User: The target is a BrnT family toxin from Hyphomicrobiales.

Target sequence: MRSPRFTWDPAKNRLNLAKHGIAFEDVVSMFDGPRAERQDDRFDYGEIRNVAIGLANGHETTVIYTVNDDGQIRIISAWRSIEG

Starting antibody Fv, numbered sequentially along each chain: VH: QVQLPESGPRLVKPSETLSLTCSVSGEPINASIATWTWIRQHPGKGLEWIGNIDYEERTNYSPSLKTRLTISIDTSKNQFYLRLNSATAADTAVYYCAREGLSLHGGILRDFIMDVWGQGTTVTVSS VL: DIVMTQSPLSLPVTPGEPASISCRSSQSLLNSNGEQALDWYLQKPGQSPQLLIYLASIRFSGVPDRFSGSGSGTYFTLKISRVEAEDVGVYYCMQLLKPPLTFGQGTKVEIK

Predicted starting complex, target first:
């Protein structure tokens, strides 16, 4: 699903699916549920970057995202969280 | 558990390239939010941050080393590397790799912390 | 670059007595999440550094409660309520607010 709430780079989505087995379409549901989040300031990304950890389709998932000026969530990367 | 052994030549001649490898075990670099870091300690001196690299291969370099420094990552080998060109005796130090990992405390994501360090490897730059 | 200045640089102590180390930064360490981006490390003789305190005041897992950290903005303190022989080594503060990440000079704690 592509909606005005979420956006992403289609090339990044394809790379993420190839590398991590996760399409960005499949992580959007995490944003409707409880999640742990923080801002990531370790680099000058040219934008504010956030890390979220929550459930996507029942699996603990880490998502890297930013919020555009329009308030849209732009998904940058996602992978299954490694449980320790 | 995450471990970060350092490896590489222990003796480097002046003007040659100092090259070190950090092998990451217990965590895949390509699926980690962590930042992978090099730190050194000159004989009898304090700690000096060298630089870091993340999963997207973005780097931060110490300004004093930036012109000679390359940090790189190989996710297929789960390793990251330090290259310091044009070595001099002033580069003699113990070199550490470290993980700057995301901490979780009380159900809240906290700041990134250097929670795992390698054992260190001594590099001597001498003719 | 954010300059970190520790005091004292050498701290001889008697076991059982308290110890206090200060760390001053050249600018505020308050981050965008409202946290103080200041960590404390101990490097015991012959060992790699180990994390003691993060975010100025949170003890890392397994660190004894005789260690405590406090401070905000540009001034921070590490306290050891009762020094034990195993606490000897060099203590470093480090800022994690922005690159280049920088350490204080270190405070060598040793038994009298």
């Amino acid at each position: 699903m592509r909606s005005p709430r979420f956006t992403w780079d289609p090339a990044k989505n394809r790379l993420n699916l190839a590398k991590h087995g996760i399409a960005f379409e499949d992580v959007v549901s995490m944003f409707d549920g409880p999640r742990a989040e923080r801002q990531d300031d370790r680099f000058d990304y040219g934008e504010i970057r956030n890390v979220a950890i929550g459930l996507a389709n029942g699996h603990e998932t880490t998502v890297i995202y930013t919020v555009n000026d329009d308030g849209q969530i732009r998904i940058i990367s996602a992978w299954r969280s490694i449980e320790g | 558990q995450v471990q970060l052994p350092e490896s590489g030549p222990r003796l480097v001649k002046p003007s040659e390239t100092l090259s070190l490898t950090c092998s990451v075990s217990g965590e895949p670099i390509n699926a980690s939010i962590a930042t992978w870091t090099w730190i050194r300690q000159h004989p009898g001196k304090g700690l000096e941050w060298i630089g870091n690299i993340d999963y997207e291969e973005r780097t931060n370099y110490s300004p004093s080393l930036k012109t000679r420094l390359t940090i790189s990552i190989d996710t297929s080998k789960n390793q990251f590397y330090l290259r310091l060109n044009s070595a001099t005796a002033a580069d003699t130090a113990v070199y550490y790799c470290a993980r700057e990992g995301l901490s979780l405390h009380g159900g809240i994501l906290r700041d990134f912390i250097m929670d795992v360090w390698g054992q260190g490897t001594t590099v001597t730059v001498s003719s | 670059d954010i300059v970190m200045t520790q005091s004292p640089l050498s701290l001889p102590v008697t076991p059982g007595e308290p110890a206090s180390i200060s760390c001053r930064s050249s600018q505020s360490l308050l981050n965008s999440n409202g946290e103080q981006a200041l960590d404390w490390y101990l490097q015991k003789p012959g060992q790699s550094p180990q994390l003691l305190i993060y975010l100025a005041s949170i003890r890392f897992s397994g660190v004894p409660d005789r260690f405590s950290g406090s401070g905000s903005g540009t001034y921070f303190t590490l306290k050891i309520s009762r020094v034990e022989a195993e606490d000897v080594g060099v203590y470093y503060c480090m800022q994690l607010l922005k690159p280049p990440l920088t350490f204080g000079q270190g405070t060598k704690v040793e038994i009298k």

Reply: All structures and binding outcomes here are computed predictions, with no experimental measurement behind them.

User: Is predicted binding lower or higher after VH R58Y?

Reply: Higher, so this mutant becomes the incumbent, the best design so far. In CDR-H2, the arginine lies against target F43 and Y45 but brings its positive charge close to target R49. Tyrosine keeps both aromatic contacts and carries no charge, so the gain probably comes from relieving repulsion.

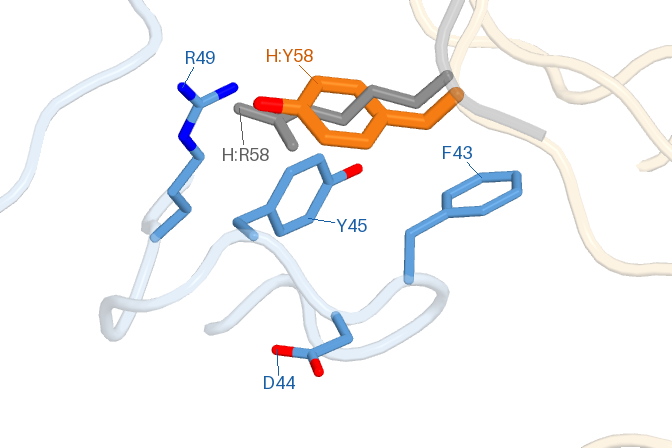
VH R58Y near target F43, Y45 and R49, with the old side chain gray, the new one orange and target residues blue. Each close-up shows one of several predicted models, with close polar atoms joined by dashes; the discussion ignores those that don't recur across predictions.

User: How does VH A31F look for binding?

Reply: Unremarkable, with predicted binding about level, so the incumbent stays. This CDR-H1 alanine touches target W79 and hydrogen-bonds to it through the backbone. Phenylalanine keeps both interactions and also reaches target H20 and I82, but the extra contact brings no clear benefit.

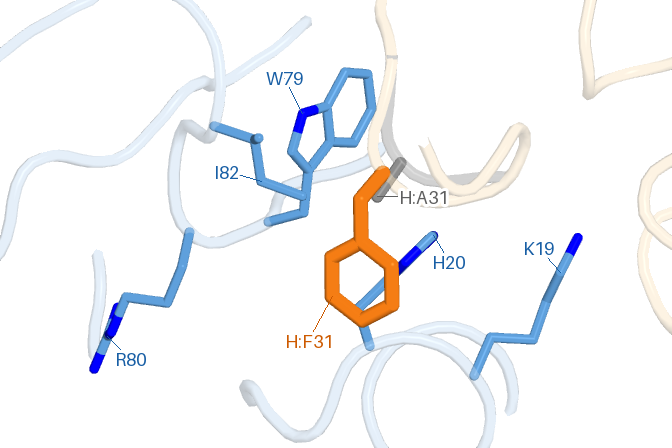
VH A31F with target H20, W79 and I82.

User: Is VH T59I better, worse or the same as the incumbent?

Reply: About the same in the predictions, and it is not kept. Threonine and isoleucine both only graze target F43 from CDR-H2, so added hydrophobicity has little to act on.

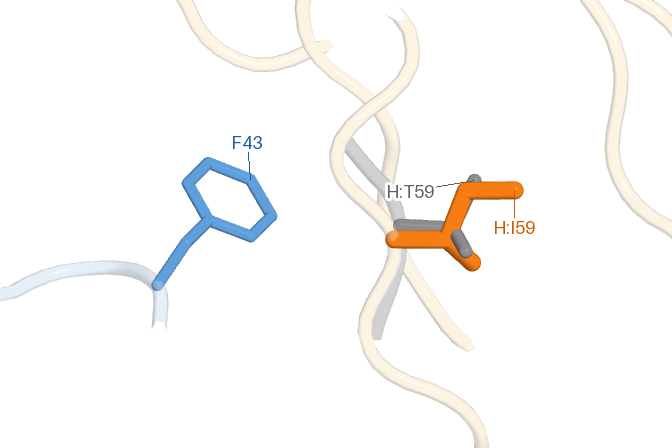
VH T59I beside target F43.

User: Does VH T35D/Y58M lower or raise binding?

Reply: It lowers predicted binding sharply. In CDR-H1, aspartate turns the threonine's hydrogen bond to target R42 into a salt bridge, while methionine loses the tyrosine's hold on target F43 and Y45. The backbone hydrogen bonds from VH A31 to target W79 and VH I33 to target R42 also disappear. Either change could be responsible, and the new salt bridge does not rescue the pair.

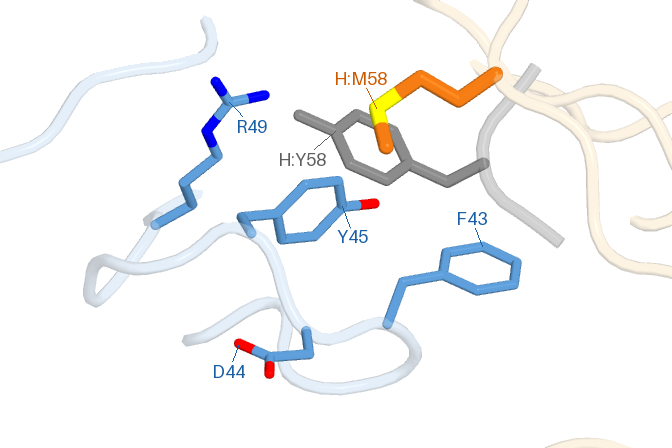
VH Y58M with target F43, Y45 and R49.

User: How does VH T35Y look?

Reply: Poor; modelled binding deteriorates. Tyrosine still touches target F43, but trades the hydrogen bond to target R42 for bonds to D40 and Y45. VH I33 again loses its backbone bond to R42, and VH E56 loses its salt bridge to target R49. The ring may be too bulky to preserve the arrangement around R42.

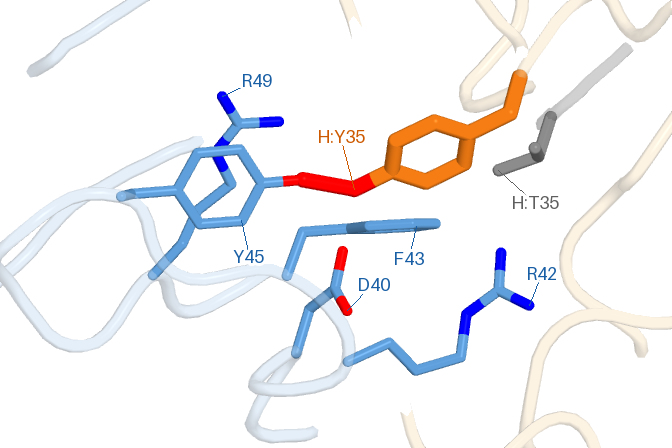
VH T35Y among target D40, R42, F43 and Y45.

User: Is VH Y55G with VL S32Y better, worse or the same?

Reply: Worse, by prediction. Glycine removes the CDR-H2 ring that rests on target W79, and VH A31 stops packing there too. In CDR-L1, where serine only brushes target Q39 and D41, tyrosine lies against Q39 and hydrogen-bonds to its backbone. Lost packing on W79 is a plausible cause, though the changes are not tested separately.

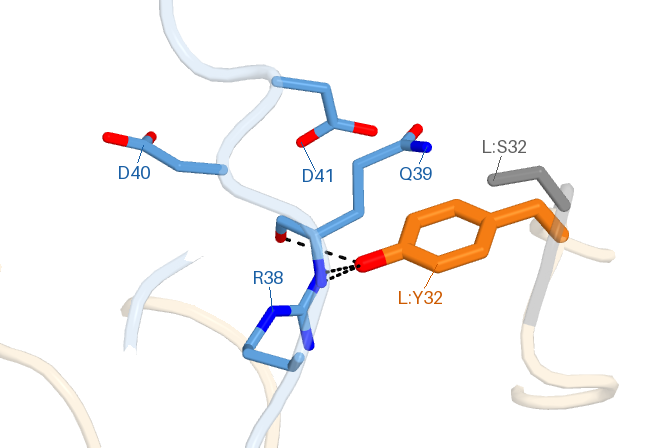
VL S32Y near target Q39 and D41.

User: Is binding lower or higher after VH N30L/A31F?

Reply: Higher in the model, and both changes enter the incumbent. In CDR-H1, asparagine hardly meets target K19 and H20, whereas leucine settles against H20. Phenylalanine again spans target H20, W79 and I82, and VH Y55 gains a hydrogen bond to target S77. Since A31F alone is neutral, leucine appears to matter, either by itself or by forming a hydrophobic patch with the ring.

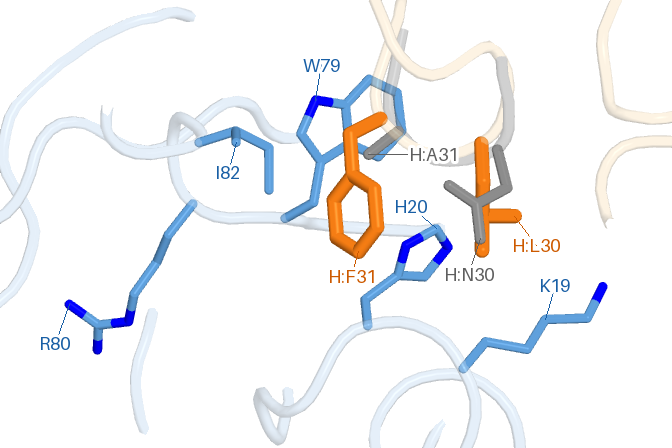
VH N30L/A31F with target K19, H20, W79 and I82.

User: How does VH S32D look for binding?

Reply: Very poor, with a large predicted loss. The CDR-H1 serine has only glancing contact with target W79, and aspartate has just as little with target K19. The neighbors suffer: VH L30 leaves target H20, and VH F31 loses target I82 and its backbone bond to W79. A charge here may unsettle the loop.

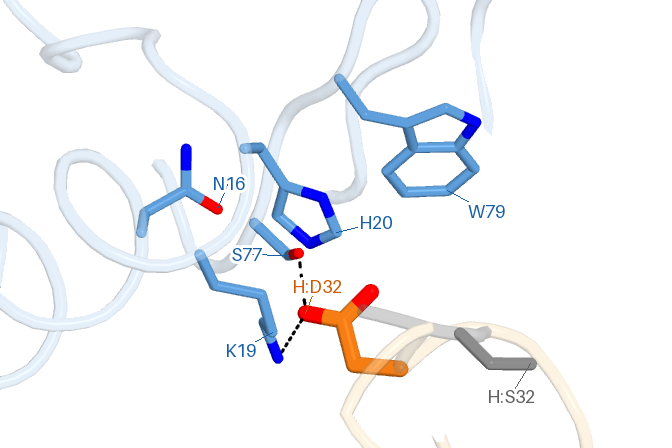
VH S32D near target K19, H20 and W79, with the old binder laid onto the new pose.

User: Is VH L109P better, worse or the same as the incumbent?

Reply: Far worse, the predictions say. This CDR-H3 leucine covers target strand residues A36, E37, R38 and I53. Proline keeps most of these, exchanging E37 for V51, but over in CDR-H1, VH L30 loses target H20 and VH F31 loses target W79. Proline's constrained backbone may reshape CDR-H3 and shift how the whole antibody sits.

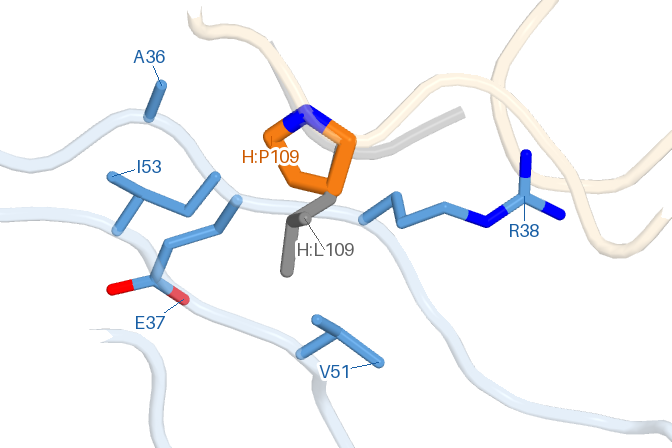
VH L109P with target A36, E37, R38, V51 and I53, with the old binder laid onto the new pose.

User: Does binding fall or rise with VH E56Q?

Reply: Neither; predicted binding is essentially the same, and glutamate stays. It forms salt bridges from CDR-H2 to target K12 and R49, while glutamine makes only a hydrogen bond to R49. The charge seems dispensable, perhaps because water competes for these interactions.

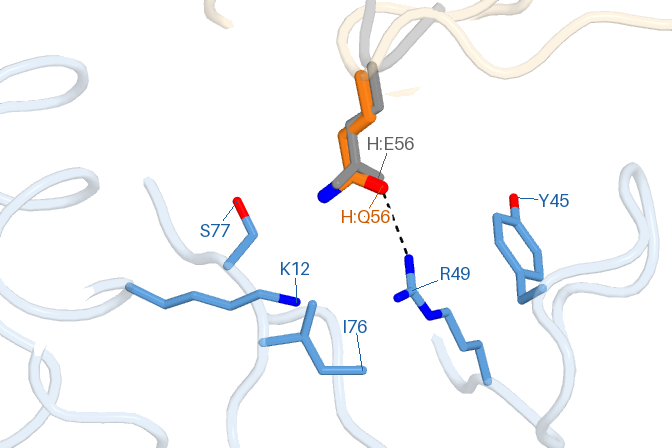
VH E56Q with target K12 and R49.

User: How does VH F31S/I53L look?

Reply: Poor; computed binding drops. Serine barely reaches target W79 and I82, giving up the ring's packing on them and on H20. VH I33 also loses its backbone bond to target R42. Position 53 in CDR-H2 only skims target F43 with either side chain, which makes the missing ring the likelier cause, without proving it.

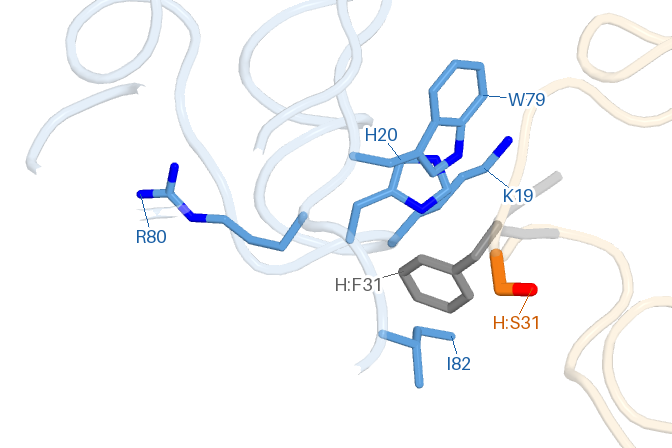
VH F31S with target H20, W79 and I82.

User: Is VH Y58D better, worse or the same?

Reply: It is predicted to be worse. Aspartate retains contact with target F43 but loses Y45, and forms no salt bridge with nearby target R49. Together with R58Y, this suggests the position benefits from covering both rings without a positive charge, and that a short acid cannot do that job.

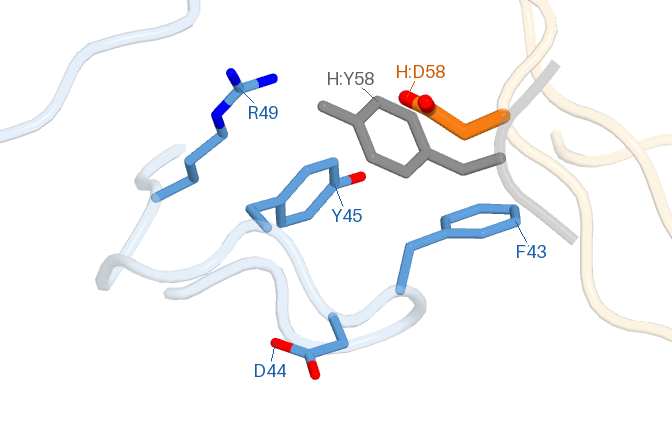
VH Y58D near target F43, Y45 and R49.

User: Is binding lower or higher after VH F31L/L102Q?

Reply: Much lower, as modelled. Leucine 31 keeps target H20 but leaves W79 and I82 for L15, N16 and S77, losing the backbone bond to W79. In CDR-H3, position 102 stays in faint contact with target V51 and I53, now placing a polar group near hydrophobic side chains. The pose shifts, and neither change can be singled out.

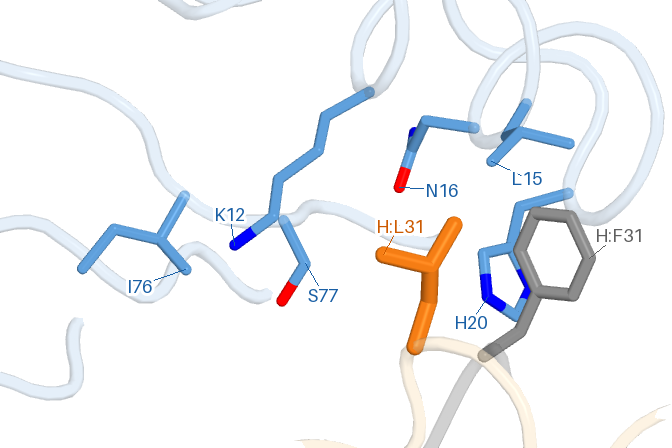
VH F31L with target L15, N16, H20 and S77, with the old binder laid onto the new pose.

User: How does VH T35Q look for binding?

Reply: Poor, with weaker binding expected. Glutamine lies against target R42 and F43 but lacks the threonine's hydrogen bond to R42. As in the mutants with aspartate or tyrosine here, VH I33 loses its backbone bond to R42, suggesting that threonine's compact shape and hydroxyl support both bonds.

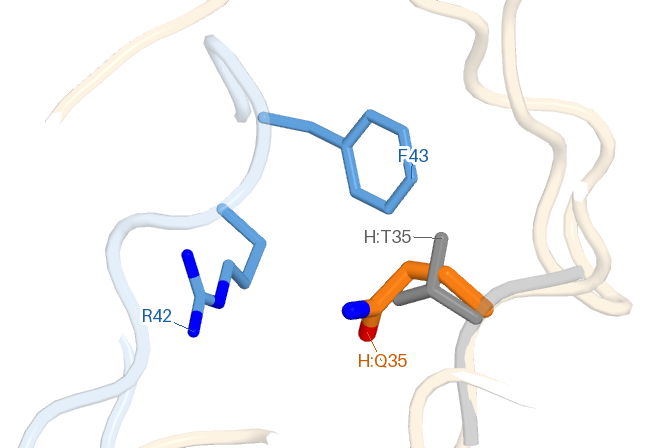
VH T35Q beside target R42 and F43.

User: Is VH D54F better, worse or the same as the incumbent?

Reply: Better in the predictions, and it becomes the incumbent. The CDR-H2 aspartate touches only target F43, whereas phenylalanine packs against R42, F43 and Y45. Neighboring VH Y55 gives up its bond to target S77 and both contacts and hydrogen-bonds to Y45, while VH T35 and N52 stop packing on F43. A ring probably suits this aromatic loop better than a carboxylate that is costly to strip of water.

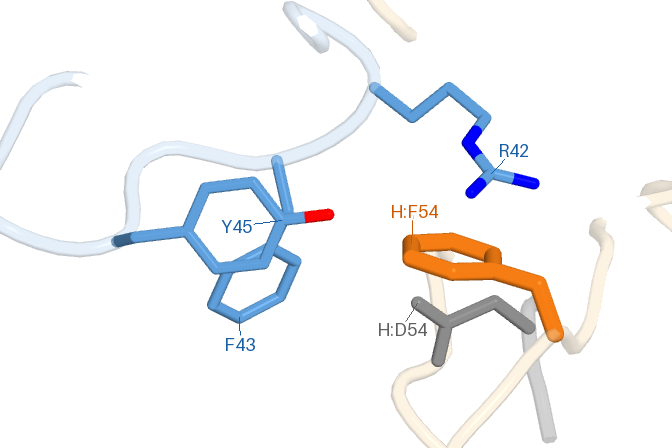
VH D54F with target R42, F43 and Y45.

User: Which design is best overall?

Reply: The one carrying VH N30L/A31F/D54F/R58Y, with VL unchanged. It is predicted to bind far better than the start, and its modelled interface is confident.

Its sequence: VH: QVQLPESGPRLVKPSETLSLTCSVSGEPILFSIATWTWIRQHPGKGLEWIGNIFYEEYTNYSPSLKTRLTISIDTSKNQFYLRLNSATAADTAVYYCAREGLSLHGGILRDFIMDVWGQGTTVTVSS VL: DIVMTQSPLSLPVTPGEPASISCRSSQSLLNSNGEQALDWYLQKPGQSPQLLIYLASIRFSGVPDRFSGSGSGTYFTLKISRVEAEDVGVYYCMQLLKPPLTFGQGTKVEIK

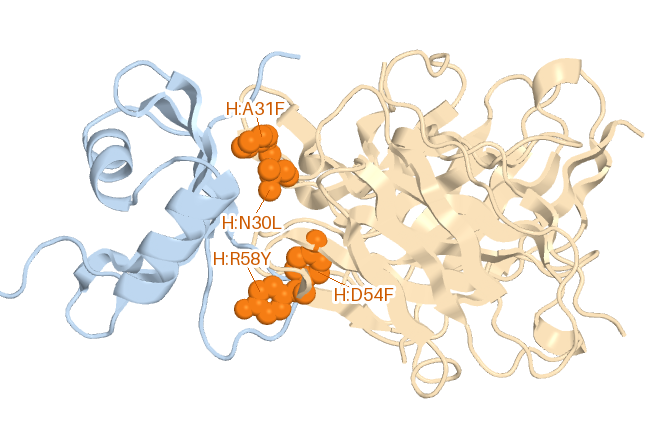
The whole final complex, with the target pale blue, the binder pale orange and side chains that differ from the start as orange spheres.

User: What does this target want from a binder?

Reply: The predictions favor aromatic side chains at VH 54 and 58 against target F43 and Y45, and leucine with phenylalanine at VH 30 and 31 over target H20, W79 and I82. They favor keeping VH T35 and the VH I33 backbone hydrogen-bonded to target R42, and probably the VH Y55 ring against W79.

Along the target's strands, they favor leucine over proline at VH 109. Target R38 forms salt bridges with VH D111 and VL E35 in the final model, though neither partner is varied. VH 56 tolerates a neutral amide, and VH 59 a hydrophobic replacement.

The predictions disfavor a positive charge beside target R49, aspartate at VH 32 or 58, and longer side chains at VH 35. Above all, they favor added packing that preserves the backbone hydrogen bonds to target R42 and W79, since every mutant that loses either has weaker predicted binding.